# Fitting an antibody to the helices of fowlpox FPV093

A helical phenylalanine, ringed by side chains from both antibody chains, sat at the centre of this site. It belonged to our target, FPV093, a probable FAD-linked sulfhydryl oxidase from fowlpox virus. Every structure and binding effect here was computed, and nothing was measured.

The target sequence: MDPRYWGSSFWIVIFIIITKFKHDIETCKRHLYNICKALPCAECKDHALQAIQKNNIMSSNDINYIYFFFISLYNNLVFNPERCIDIKKVKKLI

The starting antibody Fv: VH: QITLKESGPTLVKPTQTLTLTCTFSGFSLSTEGQIVSWIRQPPGKALEWLASILSGDFKTYNPSLKSRLTVTKDTSKNQVVLTMTNMDPVDTATYYCARVKDLYFDYWGQGTLVTVSS VL: DIQMTQSPSSLSTSVGDRVTITCRASQDIFSNLAWYQQKPGKAPKLLIYDATTLQSGVASRFSGSGSGTDFTFTISSLQPEDVATYFCQQSRIAPFTFGQGTKLEIK

HC and LC mark the antibody's heavy and light chains, numbered sequentially rather than by an antibody scheme. That central residue, target Phe68, touched HC Ile35, Ser52, Leu54, Val100 and Leu103, along with LC Phe96. Each variant was built on the best design so far, the baseline, and compared with it.

## Around the central phenylalanine

The first variant combined HC E32P and K101R. HC Glu32 had rested against target Ser60, while HC Lys101 had no steady partner. Predicted binding stayed about the same, so the baseline stood. The proline only grazed target Asn56 and the arginine found no lasting contact, suggesting that the glutamate had contributed little.

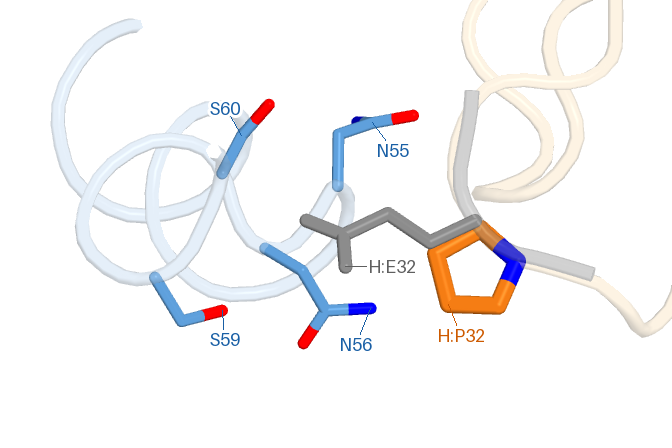
HC E32P near target Asn56 and Ser60, with the old side chain in gray, the new one in orange and target residues in blue. These views use one predicted model apiece and draw its polar contacts as dashes; a bond that most other predictions lack is treated as absent in the text.

Next came HC S55M and F58E with LC R92D and F96T. HC Ser55 had brushed target Asn55 and Tyr65, and HC Phe58 had nestled among target Ala51, Phe69, Ser72, Leu73 and Asn76. LC Arg92 had touched target Phe15 and hydrogen-bonded to Tyr67, while LC Phe96 met target Phe68 and Ile71. This variant was predicted to bind far more weakly. No reliable pose emerged. Placing a carboxylate in the largely greasy patch around HC position 58 was plausibly costly, but any of the four swaps could have contributed.

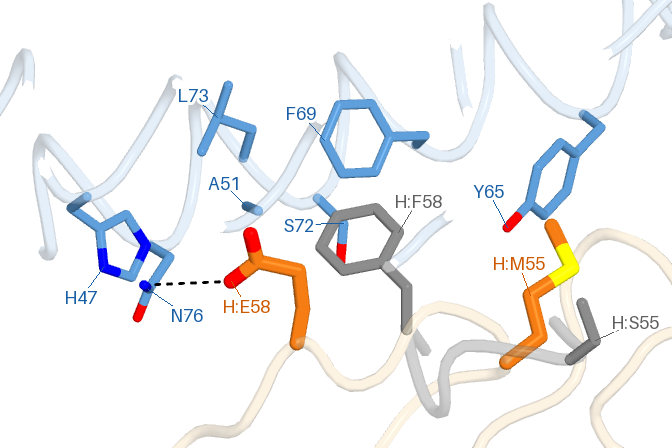
HC F58E and S55M with target Ala51, Tyr65, Phe69 and Leu73.

HC F58T changed that same ring, alongside HC V100F, where the valine had touched target Phe68. The result was expected to be a weaker binder. HC Phe100 still met target Phe68, but HC Thr58 gave up the ring's packing for a hydrogen bond to target Asn55. That trade was a likely cost, though HC Leu103 also lost touch with target Phe68.

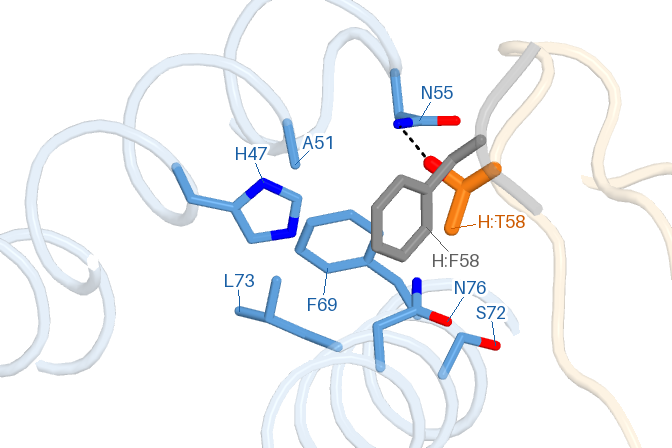
HC F58T among target Asn55, Phe69, Ser72 and Leu73.

Another variant paired HC L103G with LC A94M. The leucine had lain against target Tyr67 and Phe68, the alanine against target Asn75. Predicted binding was far weaker, and the pose was too uncertain to read. Glycine may have left a cavity and loosened its loop, or methionine may have fitted poorly.

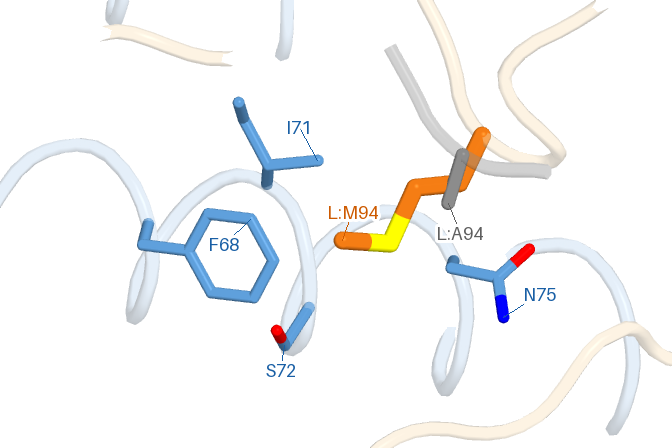
LC A94M beside target Phe68, Ile71, Ser72 and Asn75.

## The second heavy-chain loop and its partners

We were still on the starting design for HC I35V and G56Y. The isoleucine had contacted target Tyr65 and Phe68, and the glycine backbone had hydrogen-bonded to target Asn55. The variant was expected to bind about as well and was set aside. Valine kept both aromatic partners, while tyrosine spread over target Lys54, Asn55 and Asn56, hydrogen-bonding to the last. Extra contact on this polar rim apparently bought little.

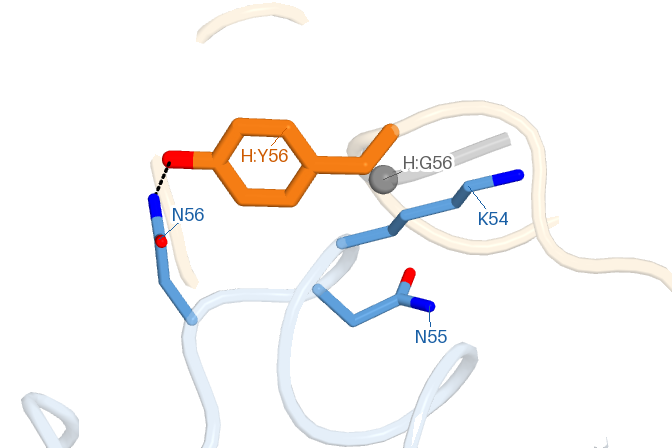
HC G56Y alongside target Lys54, Asn55 and Asn56.

HC I35V returned with HC G56K, HC T60V and LC R92L. HC Thr60 had touched target Ser72 and hydrogen-bonded to Asn75; the other three had the partners we already met. Predicted affinity hardly moved, although the pose shifted. HC Lys56 bonded to target Tyr65, HC Val60 met target Phe68, Ile71 and Ser72, and LC Leu92 reached target Ile12 and Ile16. HC Leu54, however, left target Tyr65 and Phe69, so gains and losses may have cancelled.

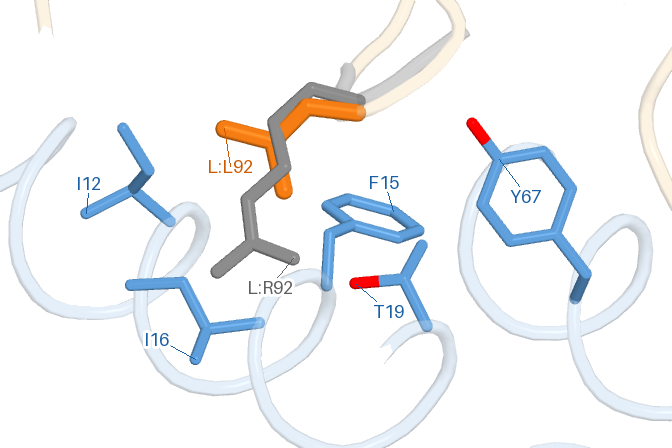
LC R92L with target Ile12, Phe15, Ile16 and Tyr67, the old binder overlaid on the new pose.

HC T60Q replaced the same threonine beside target Ser72 and Asn75, and LC P95S replaced a proline with no steady target contact. This pair was expected to make a far weaker binder. With no trustworthy pose, contacts could not explain why. Proline restricts the backbone, so its loss may have unsettled the third light-chain loop, though the longer glutamine remained a suspect too.

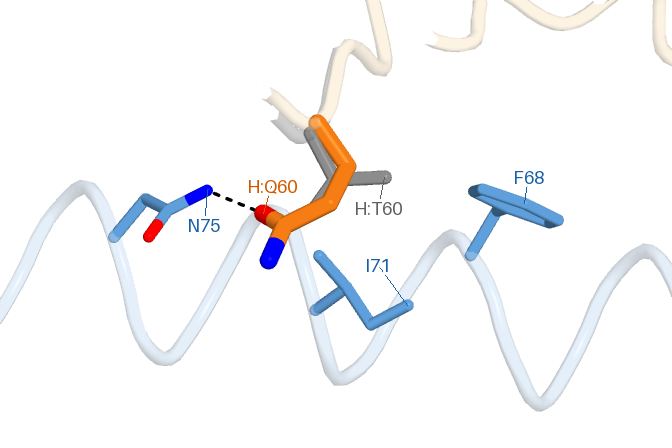
HC T60Q near target Phe68, Ile71 and Asn75, the old binder overlaid on the new pose.

HC T60L revisited that threonine, together with LC R92Y at the arginine facing target Phe15 and Tyr67. Binding was predicted to be essentially unchanged. The leucine lay against target Phe68, Ser72 and Asn75. The tyrosine touched target Trp11 and Phe15, hydrogen-bonded to Trp11 and kept the backbone bond to Tyr67. Both positions seemed to accept different chemistry without rewarding it.

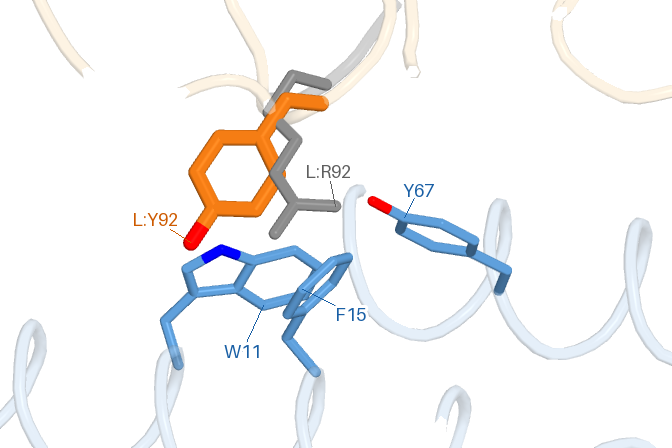
LC R92Y with target Trp11, Phe15 and Tyr67.

Then HC G56S and F58H altered the glycine bonded to target Asn55 and the ring lying on target Phe69 and Leu73. The variant was expected to be a comparable binder, and the baseline stayed. Serine hydrogen-bonded to target Asn55 and Tyr65, while histidine contacted target Asn55 and Phe69 and bonded to Ser72. A flat ring perhaps preserved packing that threonine could not, although the serine may have compensated.

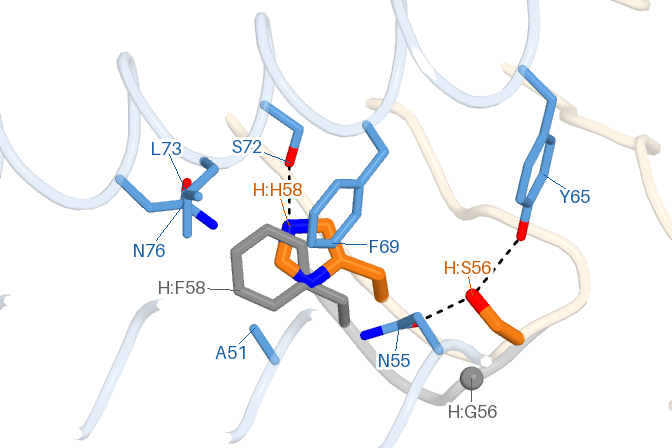
HC F58H and G56S among target Asn55, Tyr65, Phe69 and Ser72.

## The target loop at Ser60 and the light-chain flank

HC G33F came with HC V100L. The glycine had only skimmed target Tyr65, and the valine had touched target Phe68. Modelled binding remained level, so neither swap was kept. Phenylalanine covered target Asn56, Ser60 and Tyr65, and leucine stayed on target Phe68. HC Lys101 gained a salt bridge to target Asp62, but HC Thr60 lost its bond to target Asn75, possibly offsetting the additions.

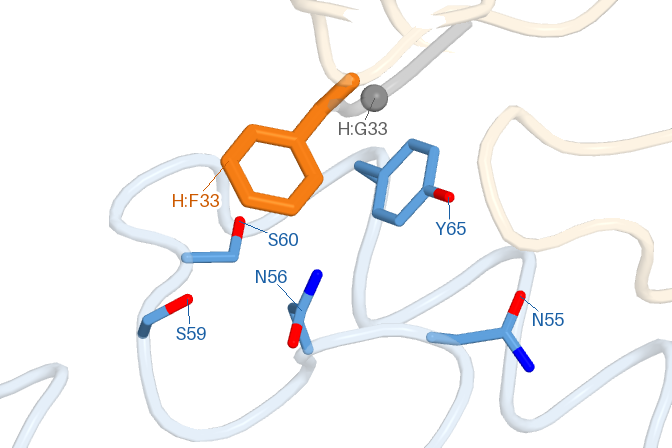
HC G33F near target Asn56, Ser60 and Tyr65.

HC G33N changed that glycine again, while LC R92Q replaced the arginine engaging target Phe15 and Tyr67. This variant was predicted to bind more tightly and became the baseline. The asparagine hydrogen-bonded to target Ser60 and settled against Asp62 and Tyr65, whereas the glutamine made only glancing contacts. A compact polar group may have suited this loop better than phenylalanine had, but removing the arginine could also have helped.

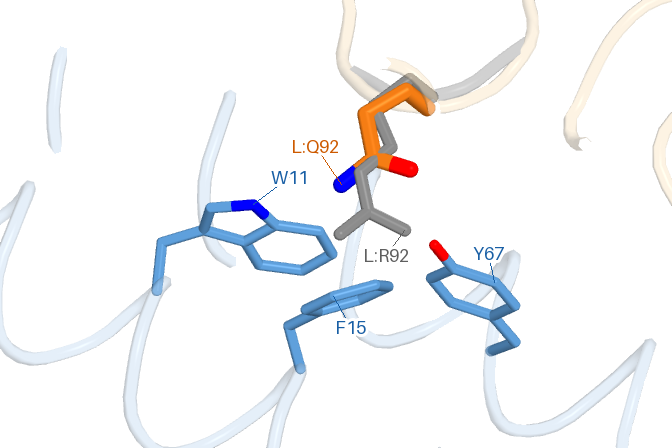
LC R92Q beside target Trp11, Phe15 and Tyr67.

On that baseline came HC I35A and LC I93Y. The HC isoleucine had touched target Tyr65 and Phe68, and the LC one target Trp11 and Tyr74. The prediction was for a far weaker binder, and both swaps were dropped. Tyrosine kept the same partners, but alanine lost target Tyr65, and the second heavy-chain loop lost hydrogen bonds to target Tyr65, Asn75 and Asn76. Too little bulk at one position, or too much at the other, may have disturbed the fit.

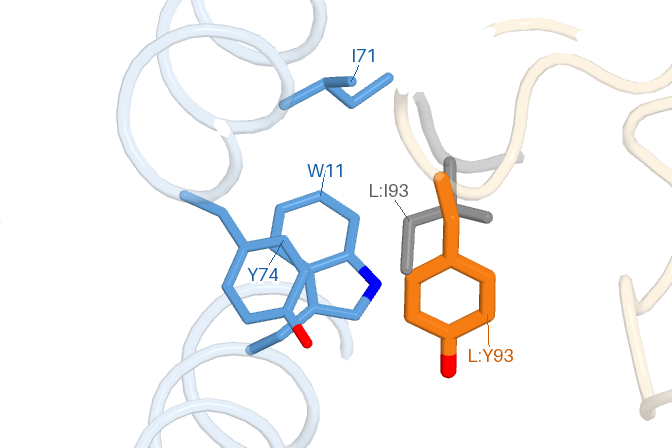
LC I93Y with target Trp11, Ile71 and Tyr74.

## Along the helix from Asn64 to Asn75

HC D102N was paired with LC A94L. The aspartate had hydrogen-bonded to target Asn64 while sitting near the like charge of target Asp62; the alanine had touched target Asn75. The variant was expected to be a stronger binder, and both swaps were carried forward. Asparagine kept the hydrogen bond without the charge, and leucine spanned target Ile71, Ser72 and Asn75. Reduced repulsion, fuller packing or both probably helped. Size alone therefore seemed a poor explanation for the earlier methionine variant.

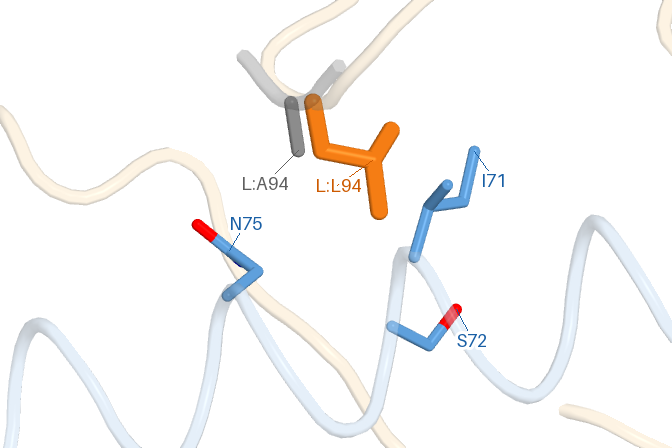
LC A94L beside target Ile71, Ser72 and Asn75.

HC T31S and K101R then joined LC N32Y and F96L. Neither HC residue had a steady partner, LC Asn32 had grazed target Tyr67, and LC Phe96 had contacted target Phe68 and Ile71. Predicted to bind slightly more tightly, this variant became the baseline. LC Tyr32 lay against target Phe15 and Tyr67, LC Leu96 only brushed target Phe68, and the HC replacements stayed disengaged. The new aromatic packing may have narrowly outweighed what was lost.

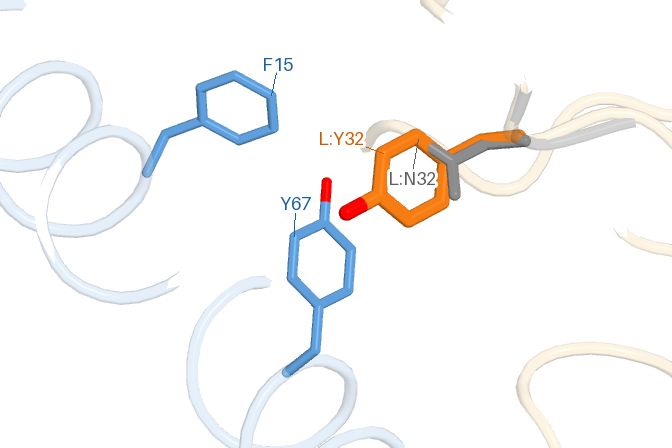
LC N32Y with target Phe15 and Tyr67.

## The whole interface

That variant was the best overall, predicted to bind far more tightly than the start. It carried HC T31S, G33N, K101R and D102N, with LC N32Y, R92Q, A94L and F96L.

Its sequence: VH: QITLKESGPTLVKPTQTLTLTCTFSGFSLSSENQIVSWIRQPPGKALEWLASILSGDFKTYNPSLKSRLTVTKDTSKNQVVLTMTNMDPVDTATYYCARVRNLYFDYWGQGTLVTVSS VL: DIQMTQSPSSLSTSVGDRVTITCRASQDIFSYLAWYQQKPGKAPKLLIYDATTLQSGVASRFSGSGSGTDFTFTISSLQPEDVATYFCQQSQILPLTFGQGTKLEIK

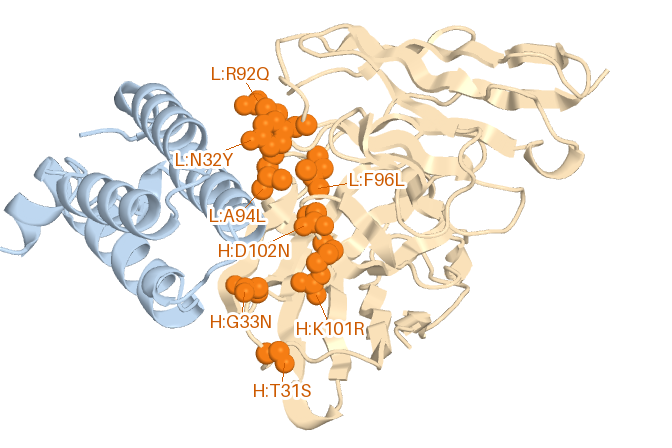
The final complex, with the target in pale blue, the binder in pale orange and side chains changed from the start as orange spheres.

So what did this target want? The predictions favored a hydrophobic centre, with HC Ile35, Leu54, Val100 and Leu103 around target Phe68, and a ring at HC position 58 against target Phe69. Beside it they favored LC Leu94 along target Ile71, LC Ile93 against target Trp11 and Tyr74, and, more tentatively, LC Tyr32 against target Phe15 and Tyr67. Near target Asp62 they favored neutral hydrogen-bonding groups: HC Asn33 for target Ser60 and HC Asn102 for target Asn64.

They disfavored variants that shrank HC Ile35 or Leu103 drastically, removed the ring at HC position 58, enlarged LC Ile93 or replaced LC Pro95, while large rings added on the polar rim brought no predicted gain. Because every swap arrived with others, each of these preferences remained an inference.